Client: What is the target, and how does the starting design sit on it?

Consultant: The target is a DUF1062 domain-containing protein from Dysgonomonas, possibly just one domain of it: MKKAKQYTWEICIQNMPLLKRKCSKCNKNSQFYCSDKFRVNAQKKIIDVWLIYRCIECDSTFNLTILSRIKPDSIDKELYQKFLSNDTNTAWNYSSDLELMKRNNVEVCYSSIEYDIIHQTISLEEIINMEEEKIEFYIISKYNIHLKLSSVIRQCLNISMSKLEKMITAKVIELPEGINLKKCTINDRMLIIIDRHRLNSFIG

The starting design is a helical minibinder of 79 residues: QSLAELFLANVEGITEEEAQAVIEAQIQQRAAEKGLTGELTEEQREALVQEIQGEFYDALVEGDEDDFHQEYQLFKKSQ

Structure prediction before any mutation:
């Protein structure tokens, strides 16, 4: 009996997210961009680190807390040097850490985030011709960008919403239980399964 | 209100030419899925347009502004 064949769909973002917040200098709600610069304070053997954001309209600063009041021996030395040198990859990693934004009580502008999906280009026709009974797709996402499950499936399988709905109704595509297709957003390690035999009958 | 006008009203910075290109790509994808070959009749084309309109209407009514933008990003990627 042929076992399941597994693939991954990895969610990537293409840009640093903008933040939504009131700009006190502009006295209105505005968007803030990541400057790629850190602020480090190391006085009295206590380290604070912020990532500097700036208003897109007036360039006034907002400091996003990265590390607060930690001891020097709690920091990896290489990481500390990256803060001091304004390492752009390090700034990227923090700016794309949406849990960090939640901890800072900062609203992310989700519409500003451009995403892409690293996935194997596999057509439904190719799936029909496989030997396995089940074709499994694991979603890998480091980001909670509120991306709809239906959008991920449609992009990776290159099908319309209408076709996706028909495939789910015919149980060609198996979703985790209790999922409302139109409302469900993805999470890390979500599993999507195509039943090859039912797909063959569906296309027919 | 046409689907292109809906995009122009709700997607910042989009031109009419860009909206029409995205819509046309989606029409062709759905036609292919339905086995429609050759030039679409006006009735076939209108049915596909109504299908697409329903999906964006659902995003506006049942979702929010972010849901509409996410749906548009997906349509743009289908080019």
């Amino acid at each position: 009996m042929k076992k399941a064949k597994q693939y991954t769909w990895e969610i990537c973002i293409q840009n640093m997210p903008l933040l939504k917040r009131k700009c006190s200098k502009c006295n209105k709600n505005s968007q803030f961009y990541c400057s790629d610069k850190f602020r480090v304070n190391a006085q009295k053997k206590i380290i604070d680190v912020w990532l500097i954001y700036r208003c897109i309209e007036c360039d006034s600063t907002f400091n996003l807390t990265i590390l607060s009041r930690i001891k020097p021996d709690s920091i990896d030395k290489e990481l500390y040097q990256k803060f001091l040198s304004n390492d752009t990859n390090t700034a990227w990693n923090y700016s794309s850490d949406l849990e960090l934004m939640k901890r800072n009580n900062v609203e992310v502008c989700y519409s500003s985030i451009e995403y892409d999906i690293i996935h194997q280009t596999i057509s439904l026709e190719e799936i029909i011709n496989m030997e396995e009974e089940k074709i499994e797709f694991y979603i890998i996402s480091k980001y909670n960008i509120h991306l709809k499950l239906s959008s991920v499936i449609r992009q990776c399988l290159n099908i319309s919403m209408s076709k996706l709905e028909k495939m789910i109704t015919a149980k060609v595509i198996e979703l985790p239980e209790g999922i409302n297709l139109k409302k469900c957003t993805i999470n890390d390690r979500m599993l999507i399964i195509i039943d090859r035999h039912r797909l063959n009958s569906f296309i027919g | 209100q046409s689907l292109a006008e809906l995009f122009l009203a709700n997607v910042e910075g989009i031109t009419e030419e860009e909206a029409q290109a995205v819509i046309e790509a989606q029409i062709q994808q759905r036609a292919a899925e339905k086995g429609l070959t050759g030039e679409l009749t006006e009735e076939q084309r209108e049915a596909l347009v109504q299908e697409i309109q329903g999906e964006f209407y659902d995003a506006l009514v049942e979702g929010d502004e972010d849901d509409f933008h996410q749906e548009y990003q997906l349509f743009k990627k289908s080019q």

All structures and outcomes here are computed, and none is measured. The binder's helix 2 lies against the target's N158 to K163, and helix 3 reaches M161, S162 and K182. Helix 4 runs across a broader surface, from S111 and Y115 to K148, R154 and Q155. Each step edits the binder and is compared with the template, the best design so far.

Client: What does E33L/E55T do?

Consultant: The binder's E33, in helix 2, hydrogen-bonds to the side chain and backbone of the target's S160 and rests against I159 and K163. E55, in helix 3, leans on the target's M161. The pair is predicted to weaken binding greatly, and no reliable pose emerges. Leucine cannot accept those hydrogen bonds, a plausible cause, though the shorter threonine may contribute.

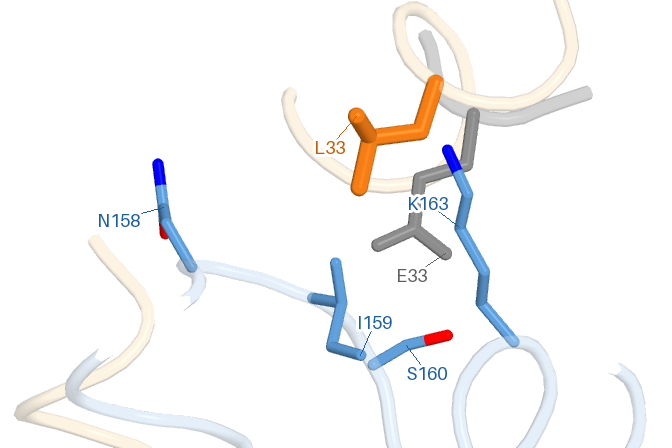
E33L overlaid on the template's pose near the target's N158, I159, S160 and K163, with the old side chain gray, the new one orange and target residues blue. Here and below, any dashes link polar atoms that lie close in one sampled model; the text goes by what most predictions agree on, which may be fewer bonds.

Client: And E33L/Q73K?

Consultant: Besides E33's hold on S160, this alters Q73 in helix 4, which hydrogen-bonds to the backbone of the target's I113. The predicted effect is strongly negative. With no dependable placement, there are no new contacts to read. Suspicion falls on E33L, common to both steps, but it has not appeared alone.

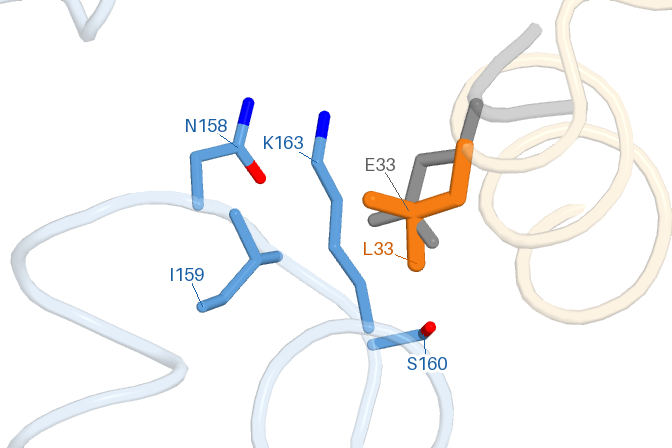
E33L superimposed on the template's pose, with the target's N158, I159, S160 and K163.

Client: How does E51W/E71K fare?

Consultant: E51, in helix 3, hydrogen-bonds to the target's S162, and E71, in helix 4, forms a salt bridge with the target's R154. This variant is predicted to bind far more weakly, and its position is uncertain. Lysine would put a positive charge beside arginine, while tryptophan replaces a polar contact with a bulky ring. Either could be costly.

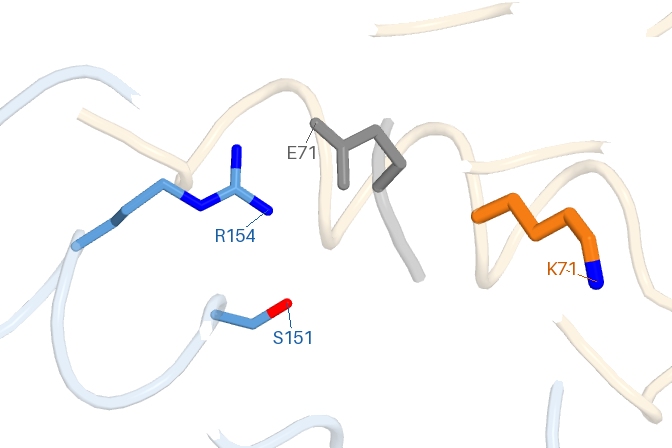
E71K overlaid on the template's pose beside the target's S151 and R154.

Client: What about E33P/E71S?

Consultant: These replace the glutamates facing the target's S160 and R154. The combination is expected to hurt badly and yields no convincing complex. Serine is too short and uncharged to keep the salt bridge. Proline offers no hydrogen-bonding side chain and, lacking a backbone NH, may also distort helix 2.

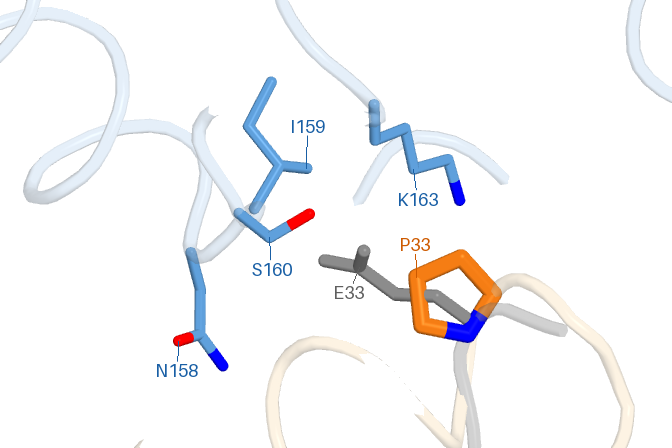
E33P placed on the template's pose near the target's N158, I159, S160 and K163.

Client: Suppose the edits are E71D/K77E?

Consultant: E71 pairs with the target's R154. K77, also in helix 4, hydrogen-bonds to the backbone of the target's Y115 and lies against Y115 and Q155. The edits are predicted to impair binding severely, leaving the pose unresolved. Aspartate keeps the charge but may fall short of R154. Glutamate at 77 cannot donate a hydrogen bond as lysine does, and it could repel the target's nearby D116.

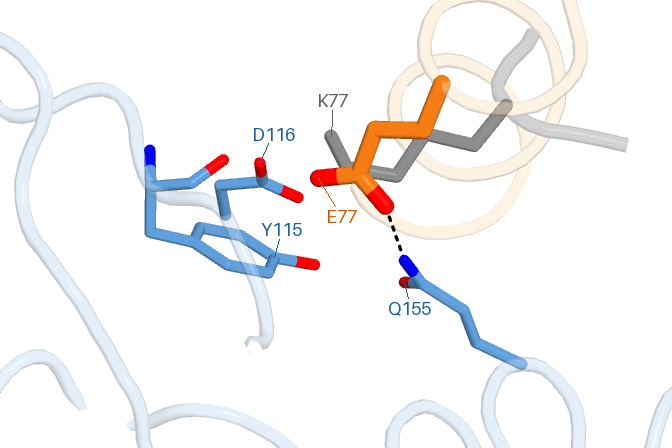
K77E with the target's Y115, D116 and Q155.

Client: What happens with E33D/E51L?

Consultant: The old glutamates hydrogen-bond to two target serines, E33 to S160 and E51 to S162. This is predicted to weaken binding, though less drastically than the earlier steps, and the placement is unreliable. Aspartate is one methylene shorter than glutamate, so reach may matter at 33 as well as charge. Leucine also gives up the bond to S162, which keeps the cause ambiguous.

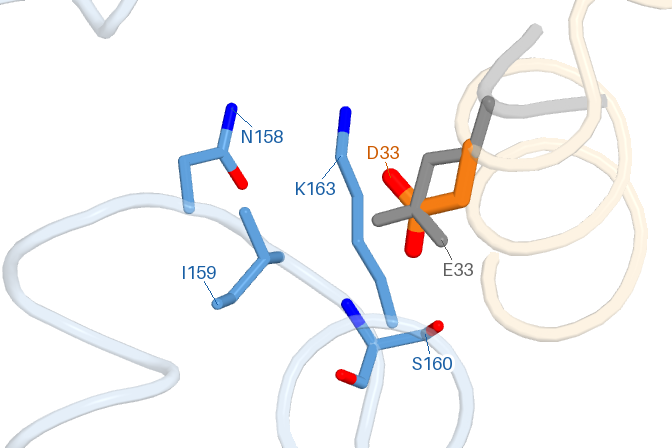
E33D superimposed on the template's pose beside the target's N158, I159, S160 and K163.

Client: And R30E/Q73E?

Consultant: R30, in helix 2, rests on the target's S160, and Q73 bonds to the backbone of the target's I113. The variant is predicted to bind much more weakly, without a trustworthy pose. Position 30 loses a long side chain and reverses its charge. Glutamate at 73 keeps glutamine's shape but lacks the amide NH2, which would matter if the partner is a backbone carbonyl.

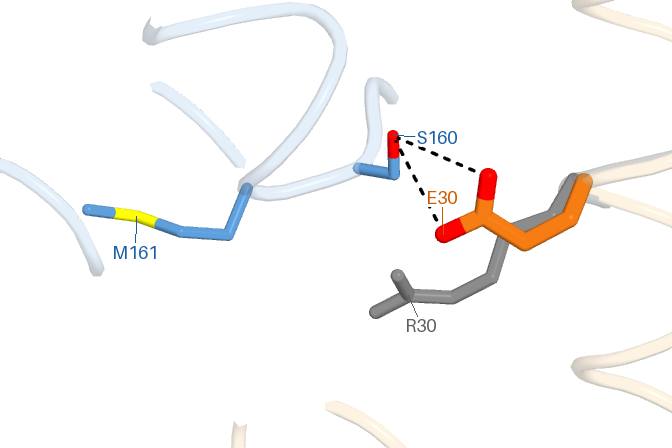
R30E next to the target's S160 and M161.

Client: What comes of E55L/Q73M?

Consultant: E55 touches the target's M161, and Q73 supplies the hydrogen bond to I113. The predicted effect is negative, and no clear binding arrangement appears. Leucine looks like a reasonable neighbour for methionine, but any benefit is not apparent in this pair. Losing the polar amide at 73 is one possible explanation.

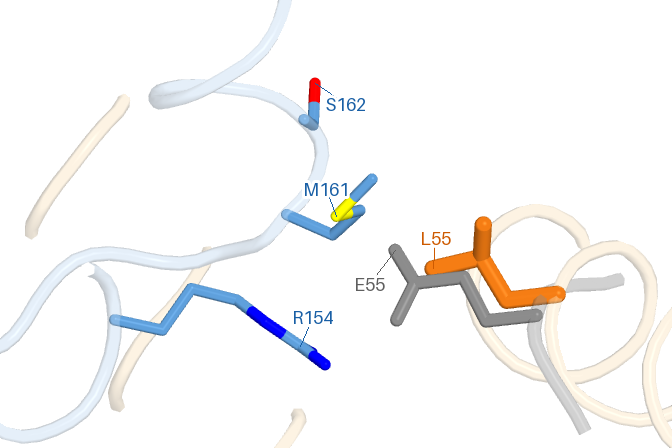
E55L overlaid on the template's pose near the target's R154, M161 and S162.

Client: How about R30K/E33R?

Consultant: Both old residues meet the target's S160, R30 through packing and E33 through hydrogen bonds as well. The pair is expected to hurt considerably, and the binder finds no well-defined position. Lysine is a conservative replacement at 30. Arginine at 33 seems the likelier problem, since it swaps an acceptor for a donor and brings positive charge toward the target's K163.

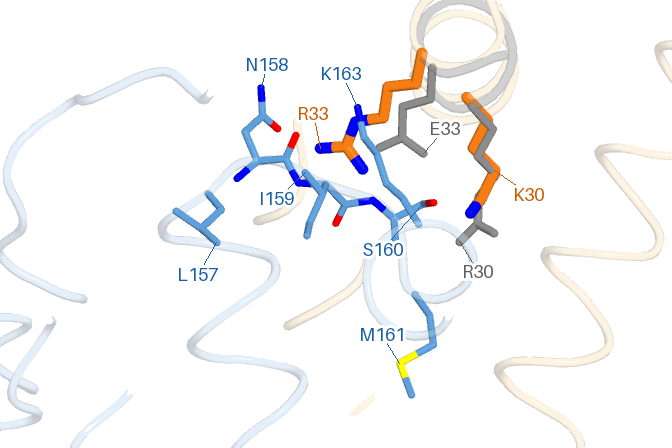
E33R and R30K on the template's pose, alongside the target's L157 to M161 and K163.

Client: What does Q29R/K77E give?

Consultant: Q29, in helix 2, hydrogen-bonds to the side chain and backbone of the target's N158, while K77 engages Y115 and Q155. This is predicted to impair binding sharply, with no credible pose. K77E has now appeared in two heavy predicted losses. Arginine may also be a poor fit near the target's R154, so the two edits cannot be separated.

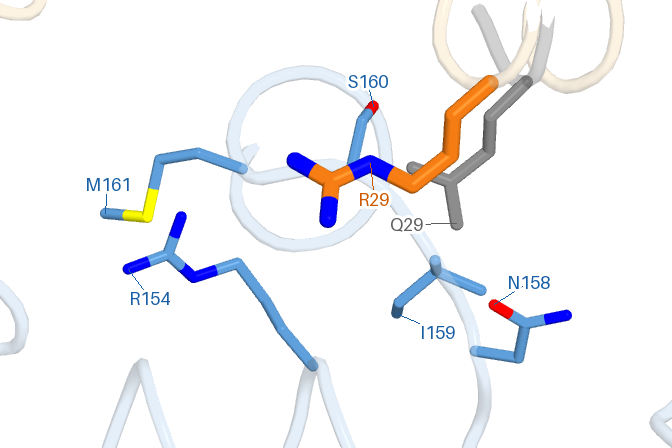
Q29R superimposed on the template's pose near the target's R154 and N158 to M161.

Client: And Q29L/F56Y?

Consultant: Q29 makes those bonds to N158, and F56, in helix 3, has no consistent contact with the target. The pair is predicted to strengthen binding and becomes the template. L29 nestles against the target's I159 and S160, while Y56 stays out of steady contact. In helix 4, Q73 gains packing against the target's Y115, and L74 loses its contacts with S151 and R154. Nonpolar packing at 29 may outweigh the exposed hydrogen bonds it replaces, though tyrosine could be acting within the binder.

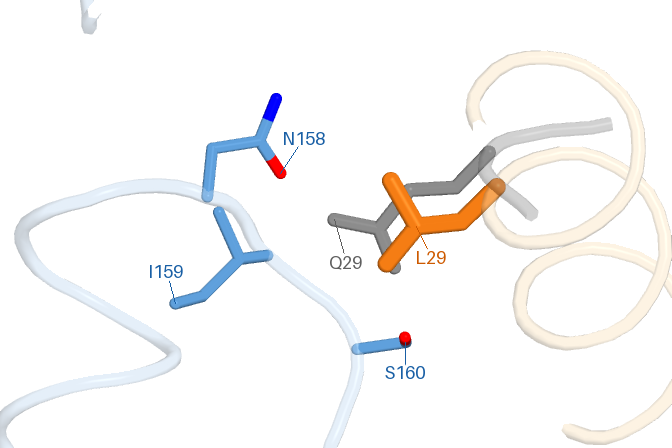
Q29L beside the target's N158, I159 and S160.

Client: From that template, what about E12L/L29T?

Consultant: The binder's E12, in a loop, only grazes the target's Q31, and L29 sits against I159 and S160. The predicted effect is strongly negative, with no dependable pose. Threonine is smaller, more polar and less suited to a helix, so it probably gives up leucine's packing. The loop edit may share the responsibility.

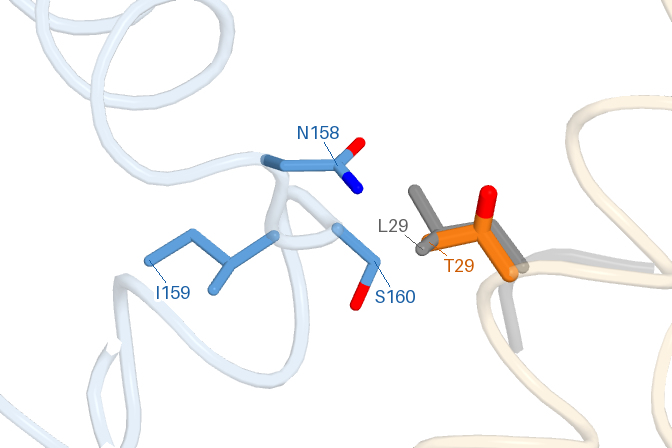
L29T near the target's N158, I159 and S160.

Client: How does E33L/H69L turn out?

Consultant: E33 still bonds to the target's S160 and touches K163. H69, in helix 4, lies on the target's S111 and hydrogen-bonds to its backbone. The variant is predicted to bind far more weakly and cannot be placed with confidence. Both leucines remove hydrogen bonds, in separate parts of the interface, and these serines may need polar partners.

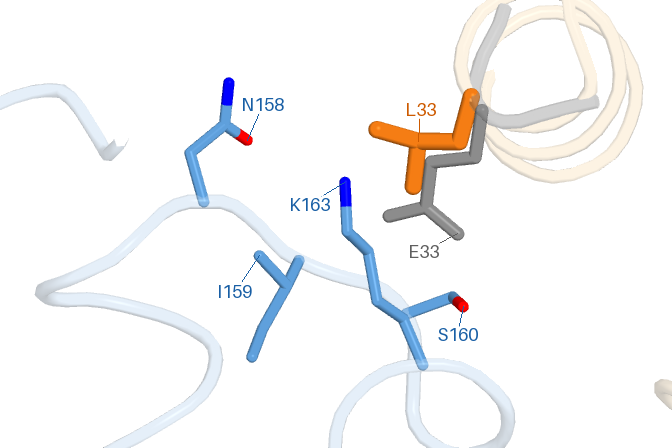
E33L overlaid on the template's pose by the target's N158, I159, S160 and K163.

Client: What about A4L/V22F?

Consultant: Neither A4, in helix 1, nor V22, in helix 2, is in regular contact with the target. The edits are predicted to improve binding and are carried into the template. The new side chains also stay off the interface. Elsewhere, the binder's E12 and E71 gain hydrogen bonds to the target's S111 and S151 respectively, and L74 meets I117. The binder's K34 no longer sits near the target's like-charged K166, while the bonds from E51 to S162 and from Q70 to S151 disappear. Larger nonpolar residues may adjust how the helices pack together, but that is an inference.

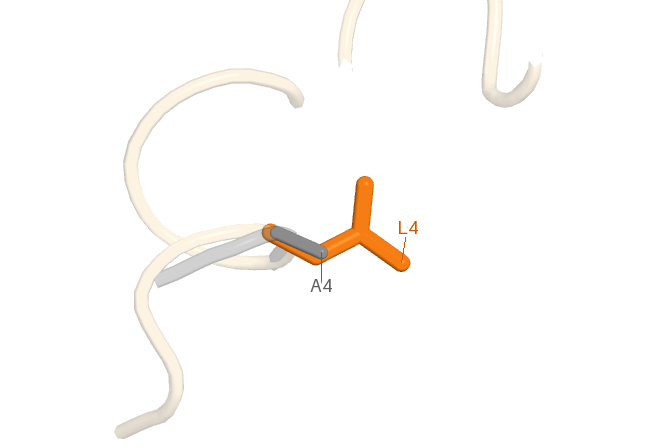
A4L, with no target residue near enough to be drawn.

Client: And E33D/L74A?

Consultant: E33 holds the target's S160. L74, in helix 4, fits against the target's I117 and Q155, and its backbone hydrogen-bonds to Q155. The pair is predicted to weaken binding greatly, and the pose is uncertain. Both side chains get shorter. Alanine could keep the backbone bond but would probably leave a gap, and aspartate may not reach S160 properly.

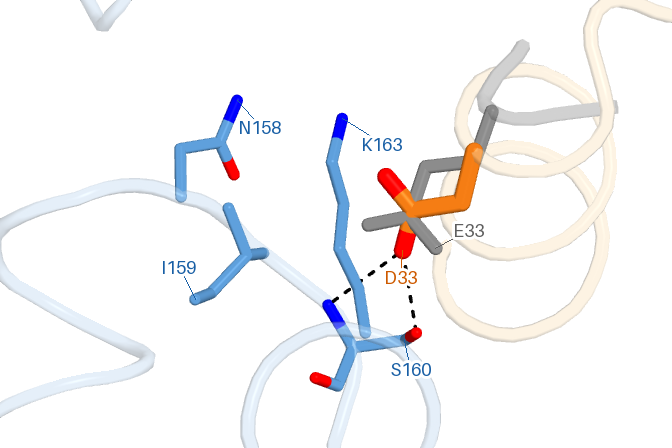
E33D with the target's N158, I159, S160 and K163.

Client: What does D66E/S78D do?

Consultant: Both are in helix 4, where D66 rests against the target's Y110 and S78 only brushes Q155. This is expected to hurt a great deal, with no reliable complex. These light contacts do not explain so large a predicted loss. The longer acid at 66 might fit poorly, or aspartate might unsettle the end of the helix.

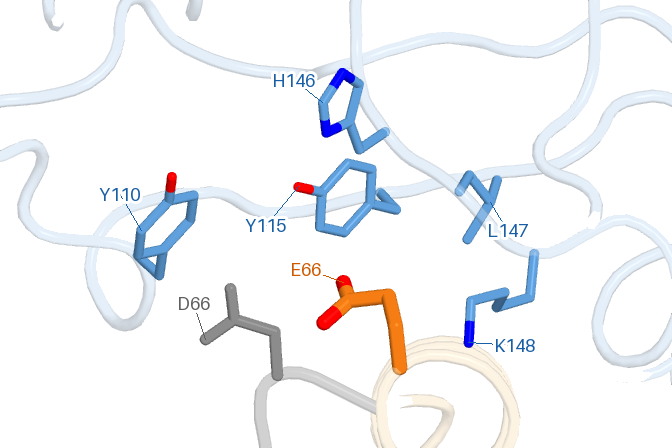
D66E on the template's pose near the target's Y110, Y115, H146, L147 and K148.

Client: And N10Y/F75W?

Consultant: N10, in helix 1, has no lasting target contact, and F75, in helix 4, only skims the target's Q155. The predicted effect is positive, so both edits join the template. Y10 remains off the interface and W75 still only skims Q155, while the binder's E71 gains packing against the target's S151. The aromatic rings may help position helix 4, but the contacts say little about why.

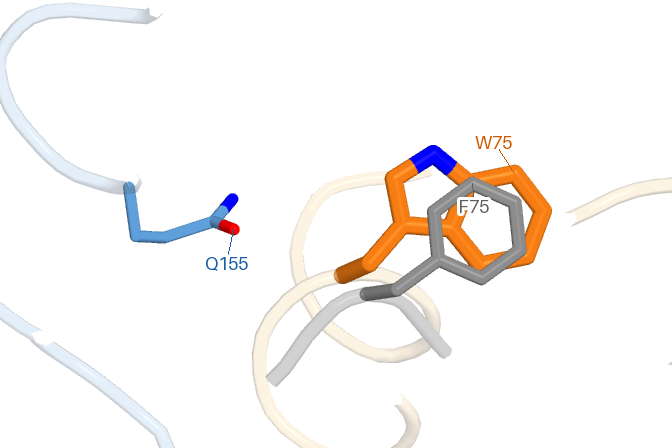
F75W beside the target's Q155.

Client: Which design comes out best overall?

Consultant: The one carrying A4L/N10Y/V22F/Q29L/F56Y/F75W, which is predicted to bind far more tightly than the starting design, with a confidently modelled interface: QSLLELFLAYVEGITEEEAQAFIEAQIQLRAAEKGLTGELTEEQREALVQEIQGEYYDALVEGDEDDFHQEYQLWKKSQ

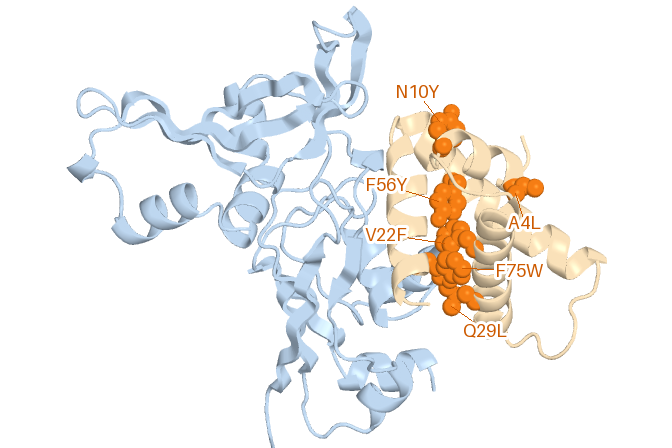
The whole final complex, with the target pale blue, the binder pale orange and side chains that differ from the start as orange spheres.

Client: So what does this target want from a binder?

Consultant: The predictions favor two main contact patches. In helix 2, they favor leucine at 29 against the target's N158 and I159, and glutamate at 33 bonding to S160 beside K163, with R30 also resting on S160. Every variant replacing E33 is predicted to bind more weakly, although each has a second edit.

In helix 4, they favor H69 bonding to the target's backbone at S111 and I113, Q70 bonding to the backbone of H146, and glutamate at 71 meeting S151 and R154. A sizeable nonpolar residue, L74, covers the target's Y115, I117, S151 and Q155. Around it, the binder's Q73 meets E114, K77 meets Q14 and D116, and S78 bonds to Q155. Between the patches, the binder's E55 touches M161, E62 pairs with K183, and D64 and D67 pair with K148.

The predictions argue against shortening or removing the acids at 33 and 71, shrinking 29 or 74, replacing Q73, or putting an acid at 77. They favor keeping that polar framework while trying larger nonpolar or aromatic residues at positions with little or no target contact. Because the edits all come in pairs, these preferences are patterns, and no single edit's contribution is established.